The target is a PH domain-containing protein from Neognathae.

Target sequence: MEKKTILEELLLKKSQQKKKISPINYKKRLFVLTKANLSYYEYDKGKKGSKRGSIEIEKIRCVETVNLEESTPPARQYPFQIVYKGGLLYVYATSEESRERWLAALHKGNTIPLCTKIFK

Starting nanobody, numbered sequentially along the chain: DVQLVESGGGLVQPGGSLRLSCAASGFTFSEYNMGWFRQAPGKEREFIGAIGGKIYLRFYAVSEWGRFTISRDNSKNTLYLQMNSLRPEDTAVYYCAATTSDRLYRPGAYDYWGQGTLVTVSS

Backbone model:
């Protein structure tokens, strides 16, 4: 039950910059939400690959939509973030409906509180 | 012509399992998001879950977490619903539906519907 998938979707994840002058790196990741964990995996040619990260739901502090950065291309129009103990996931949903789906699943399905919409 | 045909319904005992199929024709199956819905007598049509077409997506109604699995085989133009641990409350007509919309939980967002297959879970 707690390991059964609630929602899984291929989303774009903002990666940590490797160098201060390099472009911000964005990676496609298969995000998989269960009652216990939010995990993300490499995804290639229709297949789930290696797990790249996992966060216990208990360690997620809050979720929220975030403001668009200047000069945002169409593929990155629906950002949200997941604030957890030890860091932050910055993720781009595929549509407004997709973003609402993820926020509802995390908030209502896994009882994670919402952050503030004013947070930048 | 577009056609969605569900099959695999029937009578099953509580705790049992059943696999429904939905055969699709008349459209490019791989481009459509597919949903499963059910309707019990006297009730509104209820969302069960959906699976993406062009994008990788699987999404389930909260009430069905852990019991149902949606899958598709694009080479066979077929959508599946694996139902485990069935209860009398699962008795309903089960429908598959197809849409290019991202509004997956709303019946009104779906363009094409199957005729339904009856699942009866009898104690």
């Amino acid at each position: 039950m707690e390991k059964k998938t609630i929602l899984e979707e291929l989303l774009l994840k903002k990666s940590q910059q490797k160098k201060k002058i390099s472009p911000i790196n964005y990676k496609k990741r298969l995000f998989v939400l269960t009652k216990a964990n939010l995990s993300y995996y490499e995804y290639d040619k229709g297949k789930k690959g290696s797990k790249r990260g996992s966060i216990e739901i208990e360690k997620i502090r809050c979720v929220e939509t975030v403001n668009l950065e200047e000069s945002t291309p169409p593929a990155r129009q629906y950002p949200f973030q997941i604030v957890y103990k030890g860091g932050l996931l910055y993720v781009y949903a595929t549509s407004e409906e997709s973003r609402e789906r993820w926020l509802a699943a995390l908030h209502k399905g896994n009882t994670i509180p919402l952050c503030t919409k004013i947070f930048k | 012509d577009v056609q969605l045909v569900e099959s695999g319904g029937g009578l099953v005992q509580p705790g049992g399992s059943l696999r429904l199929s939905c055969a699709a024709s008349g459209f490019t199956f791989s481009e459509y998001n597919m949903g499963w819905f059910r309707q019990a007598p006297g009730k509104e049509r209820e969302f069960i879950g959906a699976i993406g077409g062009k994008i990788y997506l699987r999404f389930y109604a909260v009430s069905e977490w852990g019991r149902f699995t949606i899958s598709r085989d694009n080479s066979k133009n077929t959508l599946y619903l694996q139902m485990n641990s069935l209860r009398p409350e699962d008795t309903a007509v089960y429908y598959c539906a197809a849409t290019t919309s991202d509004r997956l939980y709303r019946p009104g967002a779906y363009d094409y519907w199957g005729q339904g297959t009856l699942v009866t879970v009898s104690s």

All structures and binding effects described here are computed, and however plausible, none has been measured.

## Variant 1: Arg103 to His

The binder's Arg103, in CDR3, rests against target Glu97. Changing it to His is disfavored by the calculation, so the starting design remains the running best. The variant has no reliably predicted placement on the target. His is shorter than Arg and mostly neutral, which probably makes it a poorer partner for the acidic Glu97.

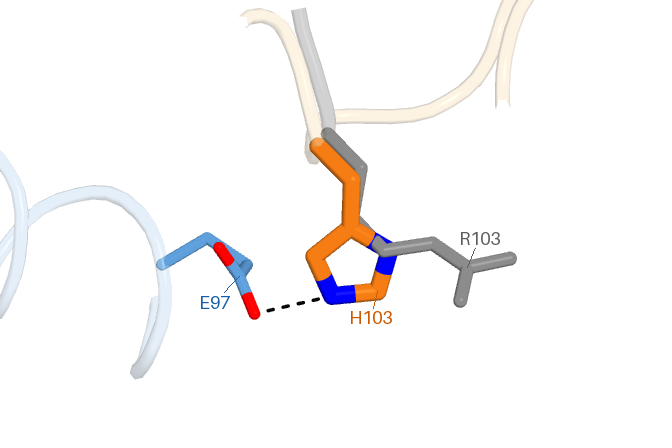
Arg103 to His beside target Glu97, with the old side chain in gray, the new one in orange and the target in blue. Throughout, dashed lines are the polar contacts of just the one model drawn; only those that persist from model to model count as bonds in the text.

## Variant 2: Ile55 to Thr

This edit puts Thr in place of CDR2 residue Ile55, which only grazes target Glu9 and Thr94. The result is a large predicted loss, and the binding geometry becomes uncertain. Such light contacts do not explain the size of the effect, though Ile may help hold the loop in shape.

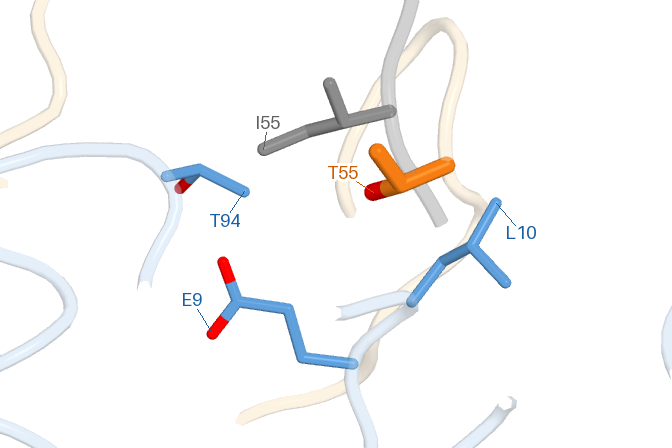
Ile55 to Thr, overlaid on the running best's pose, with target Glu9, Leu10 and Thr94.

## Variant 3: Arg58 to Asn

Arg58 in CDR2 lies along target Glu8, forming both a salt bridge and a hydrogen bond between the backbones. With Asn here, the nanobody is predicted to bind worse. Its new contacts cannot be assigned with confidence. Asn could in principle keep the backbone bond, so the likely cost is the missing charge and reach of Arg.

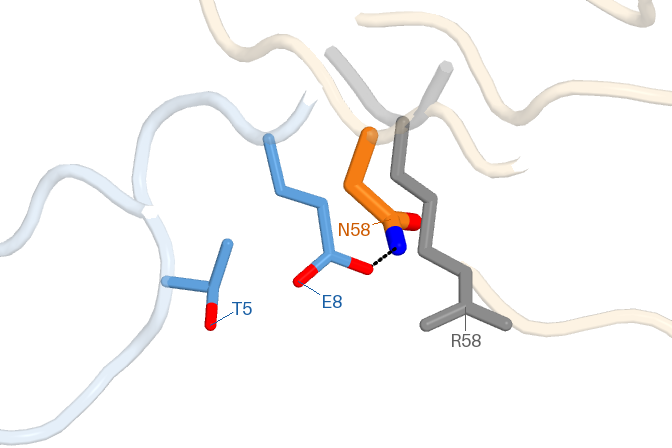
Arg58 to Asn, shown with target Thr5 and Glu8.

## Variant 4: Leu57 to His

His replaces Leu57, a CDR2 residue that sits against target Glu9 and Arg101. The calculation strongly disfavors the edit and yields no dependable complex. Although both target residues are charged, their side chains have nonpolar stems, which may suit an aliphatic neighbor better than a polar ring.

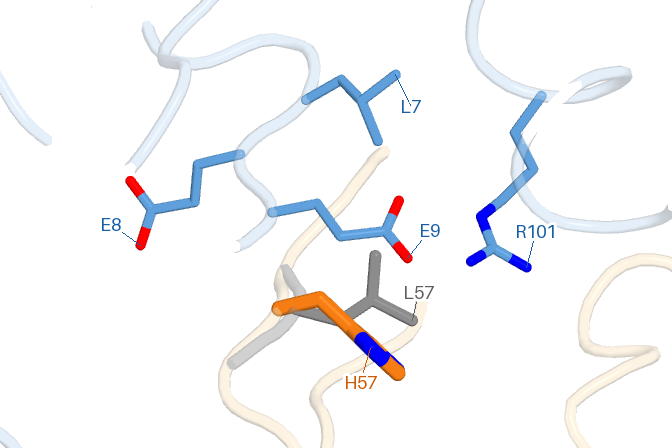
Leu57 to His among target Leu7, Glu8, Glu9 and Arg101.

## Variant 5: Phe59 to Asp

Phe59 in CDR2 contacts both Leu7 on a target strand and Arg101 on a target helix. Exchanging it for Asp brings a large predicted loss, with no trustworthy bound arrangement. Asp might seem a natural partner for Arg101, but any attraction apparently fails to replace the ring's cover of Leu7 and the arginine side chain.

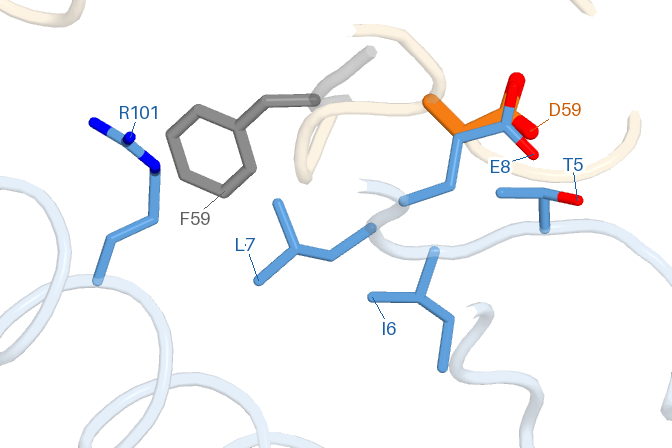
Phe59 to Asp, superimposed on the running best's pose, near target Ile6, Leu7, Glu8 and Arg101.

## Variant 6: Tyr56 to Asn

Tyr56 in CDR2 hydrogen-bonds to target Glu8, leans on Glu8, Leu30 and Tyr43, and pairs its backbone with that of Leu10. The Asn variant is predicted to bind far worse. Where it would sit is unclear, but a small polar amide is probably a poor match for the largely hydrophobic patch around Leu30 and Tyr43.

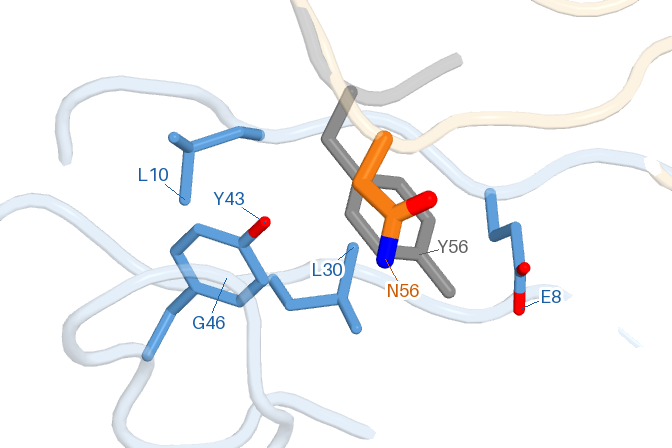
Tyr56 to Asn, laid onto the running best's pose, with target Glu8, Leu10, Leu30 and Tyr43.

## Variant 7: Leu57 to Tyr

The binder's Leu57, in contact with target Glu9 and Arg101, now becomes Tyr. A large predicted loss follows, and the model cannot place the nanobody with confidence. Taken with the His result, this suggests that a rigid ring fits badly beside the target strand.

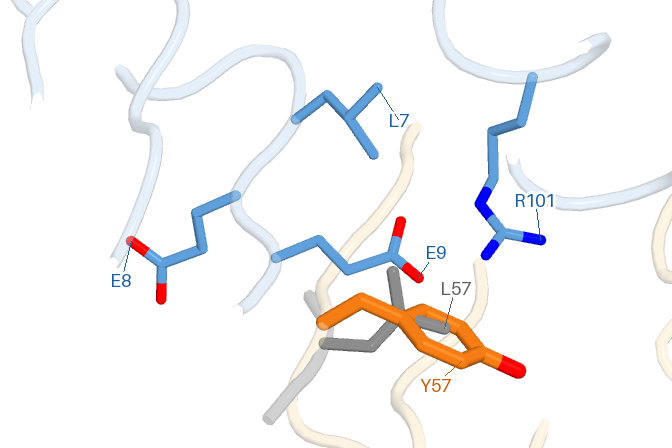
Leu57 to Tyr, with target Leu7, Glu8, Glu9 and Arg101.

## Variant 8: Tyr56 to Arg

Arg takes the place of the binder's Tyr56, which touches target Glu8, Leu30 and Tyr43 and bonds to the Leu10 backbone. This edit is heavily disfavored by the calculation, leaving no reliable contacts to inspect. Arg could conceivably pair with Glu8, but bringing a charge onto the neighboring nonpolar surface probably costs more than it returns.

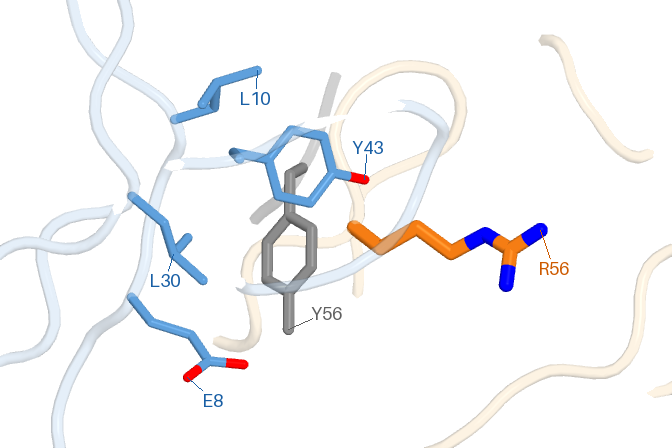
Tyr56 to Arg, overlaid on the running best's pose, beside target Glu8, Leu10, Leu30 and Tyr43.

## Variant 9: Leu57 to Val

This edit shortens the binder's Leu57, the neighbor of target Glu9 and Arg101, to Val. It gives a predicted gain, and the variant becomes the running best. Val57 keeps the contact with Glu9 and gives up the one with Arg101. Compact, beta-branched residues favor extended backbones, so Val may steady the segment that pairs with the target strand.

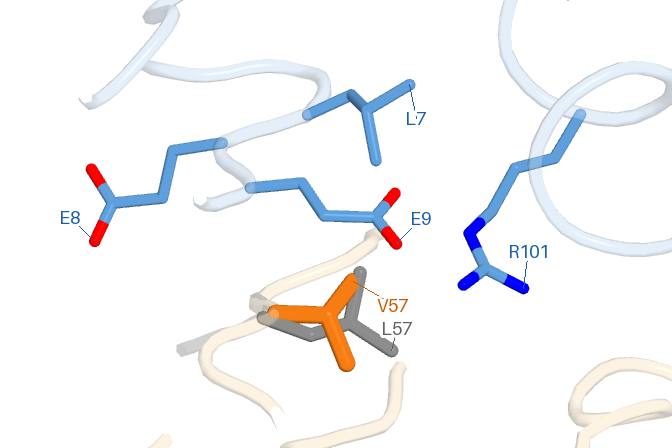
Leu57 to Val, with target Leu7, Glu8, Glu9 and Arg101.

## Variant 10: Leu104 to Asp

With Val57 carried forward, Asp replaces Leu104, a CDR3 residue that just brushes target Arg101. The nanobody is predicted to bind much worse, and its position on the target is unresolved. The faint original contact does not account for this. Leu may instead support the packing of the binder's own loops.

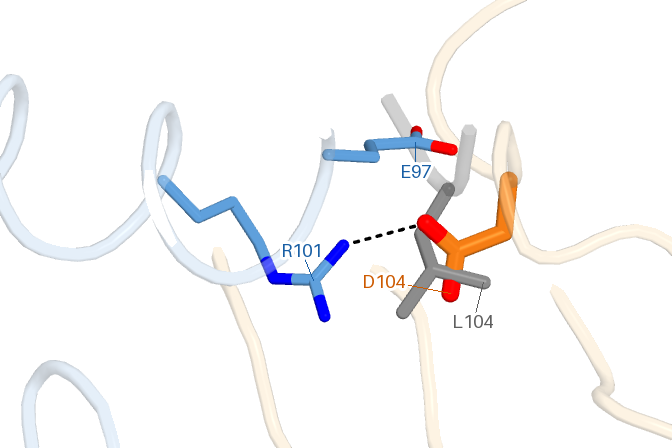
Leu104 to Asp near target Glu97 and Arg101.

## Variant 11: Leu104 to Gln

The same binder residue, Leu104, in marginal contact with target Arg101, is changed to Gln. The calculation strongly disfavors this too and offers no convincing bound structure. Since Gln is neutral, charge alone cannot explain both results, and the loss of a hydrophobic side chain is the likelier common cause.

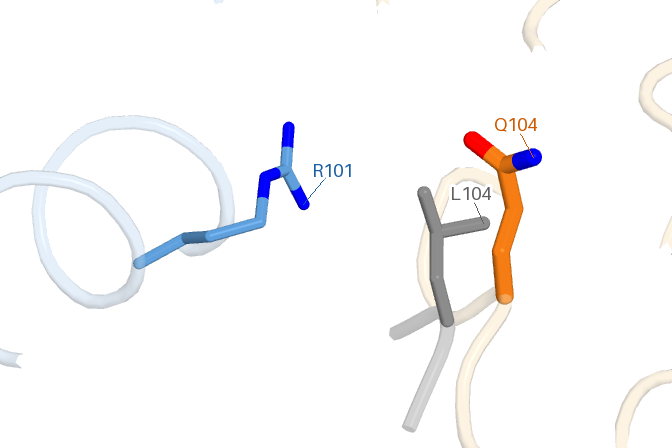
Leu104 to Gln beside target Arg101.

## Variant 12: Tyr56 to Val

Val is substituted for the binder's Tyr56, removing the side chain that meets target Glu8, Leu30 and Tyr43. The variant is predicted to bind better and becomes the running best, now carrying Val56 and Val57. Val56 retains the backbone hydrogen bond to Leu10 and nestles against Leu10 and Tyr43, while the Glu8 and Leu30 contacts disappear. Set beside Asn and Arg, this suggests that the position needs a nonpolar, strand-friendly residue more than a hydrogen bond to Glu8.

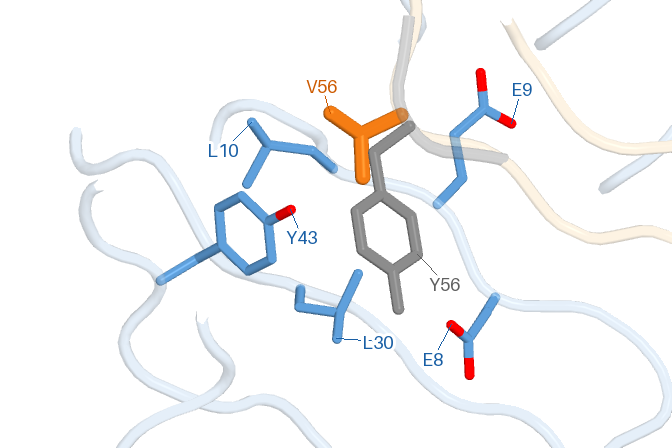
Tyr56 to Val among target Glu8, Glu9, Leu10, Leu30 and Tyr43.

## Variant 13: Val57 to His

The binder's Val57, which rests on target Glu9, is changed to His. The predicted loss is large, and no well-defined binding mode emerges. His is thus disfavored whether Tyr or Val precedes it, which points to a preference belonging to position 57 itself.

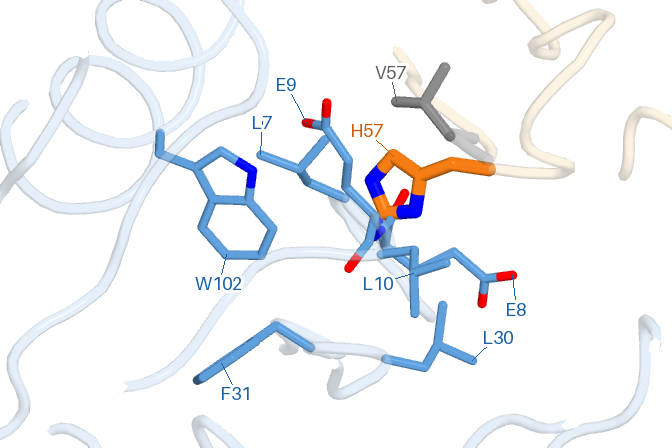
Val57 to His, superimposed on the running best's pose, with target residues including Leu7, Glu9, Phe31 and Trp102.

## Variant 14: Tyr105 to Asn

Tyr105 in CDR3 makes only glancing contact with target Glu97. Its replacement by Asn is favored by the calculation, so Asn105 joins Val56 and Val57 in the running best. The new residue has no persistent contact with the target, and the contacts therefore do not explain the gain. Removing a bulky ring may let CDR3 settle more comfortably.

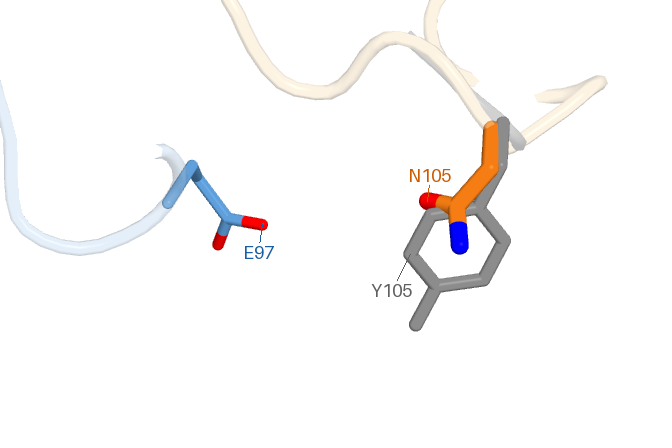
Tyr105 to Asn, shown with target Glu97.

## Variant 15: Ile55 to Glu

In the running best, the binder's Ile55 lightly touches target Arg101. Putting Glu there produces a large predicted loss. Glu55 lies against target Thr94, while framework residue Tyr60 loses its packing against target Ile6, hinting at a shift along the interface. As with Thr, a more polar residue may undermine the shape of CDR2.

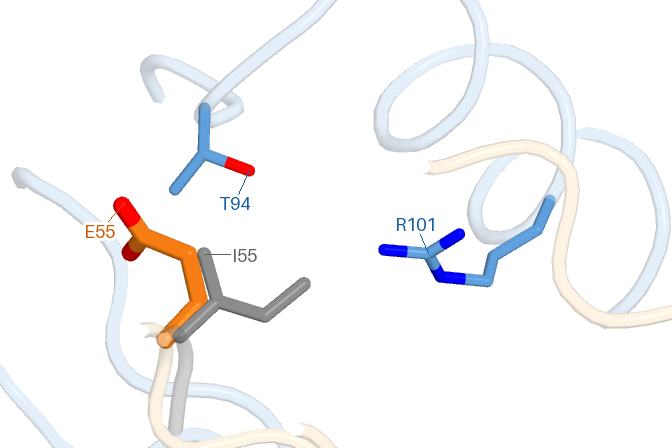
Ile55 to Glu, with target Thr94 and Arg101.

## Variant 16: Arg58 to Gln

Gln replaces the binder's Arg58, which still holds target Glu8 through packing, a backbone hydrogen bond and a salt bridge. This variant is predicted to bind far worse, and its modelled placement is unreliable. Gln is longer than Asn but equally uncharged, strengthening the inference that the salt bridge matters.

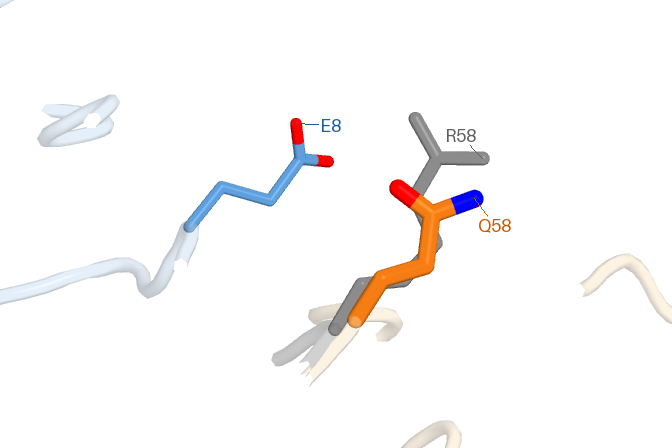
Arg58 to Gln, laid onto the running best's pose, beside target Glu8.

## Variant 17: Val57 to Tyr

Here the binder's Val57, seated against target Glu9, becomes Tyr. The edit is strongly disfavored by the calculation, and the new contacts remain undetermined. His and Tyr have each now fallen well behind both Leu and Val, most plausibly because there is too little room for a ring.

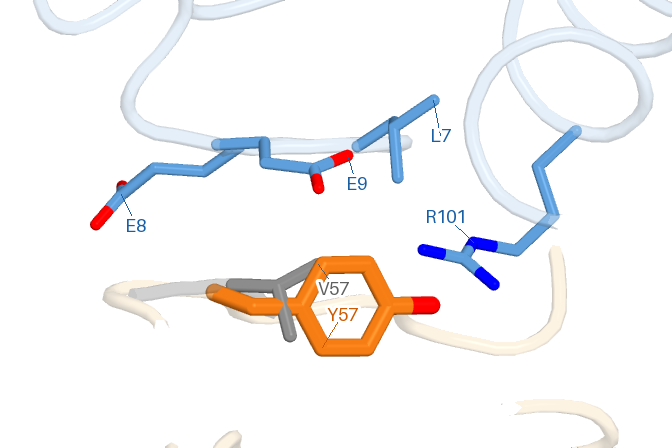
Val57 to Tyr among target Leu7, Glu8, Glu9 and Arg101.

## Variant 18: Arg106 to Gln

Arg106 in CDR3 skims target Glu97 and Glu100. Changing it to Gln leaves predicted binding essentially unchanged, and the edit is not carried forward. Gln106 makes no lasting contact with the target. Despite the acidic residues nearby, the charge at this position seems to contribute little.

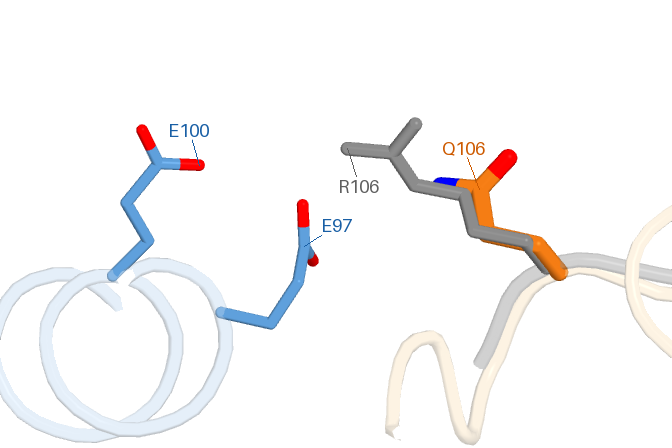
Arg106 to Gln near target Glu97 and Glu100.

## The overall best design

The best design is variant 14, which combines Tyr56 to Val, Leu57 to Val and Tyr105 to Asn. It is predicted to bind far better than the start, and its interface is modelled with moderate confidence.

Final sequence: DVQLVESGGGLVQPGGSLRLSCAASGFTFSEYNMGWFRQAPGKEREFIGAIGGKIVVRFYAVSEWGRFTISRDNSKNTLYLQMNSLRPEDTAVYYCAATTSDRLNRPGAYDYWGQGTLVTVSS

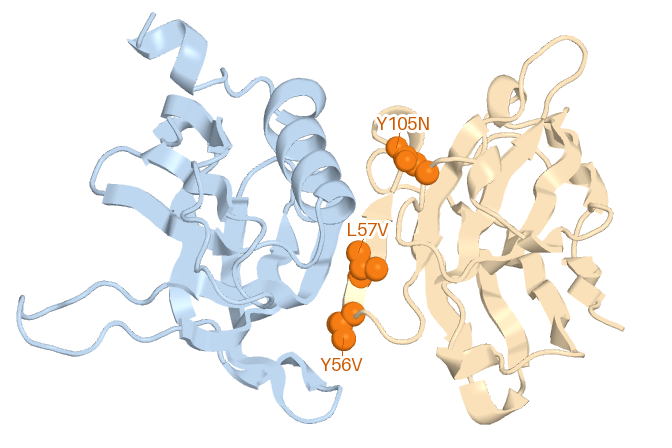
The whole final complex, with the target in pale blue, the binder in pale orange and the side chains that differ from the start as orange spheres.

## What this target wants from a binder

The predictions favor a binder that runs its backbone alongside the target strand from Ile6 to Leu10. Binder Val56, Arg58 and Tyr60 form backbone hydrogen bonds with target Leu10, Glu8 and Ile6, respectively. Along this segment, the preferred side chains are compact and nonpolar at 56 and 57, with Val the best tried at both. Position 58 favors a long, positive side chain facing target Glu8, and position 59 favors Phe over Asp against target Leu7 and Arg101.

Other modelled contacts flank this core. Framework Val62 meets target Gly109, and framework Trp65 covers target Ile6, Lys35 and Gly109. In CDR3, Asp102 hydrogen-bonds to target Ser95 and Arg101 and touches Glu97. These binder positions are not varied here, so their preferences are unknown. Nearby in the binder, Arg is preferred to His at 103, Asn is preferred to Tyr at 105, and 106 accepts either Arg or Gln.

The calculations argue against rings at binder position 57, neutral amides at 58, Asn or Arg at 56, and Asp at 59. They also favor keeping Ile55 and Leu104 hydrophobic, although both have little direct contact with the target. A nearby opposite charge on the target is a poor reason to give up a hydrophobic side chain, since every such exchange tried here brings a large predicted loss.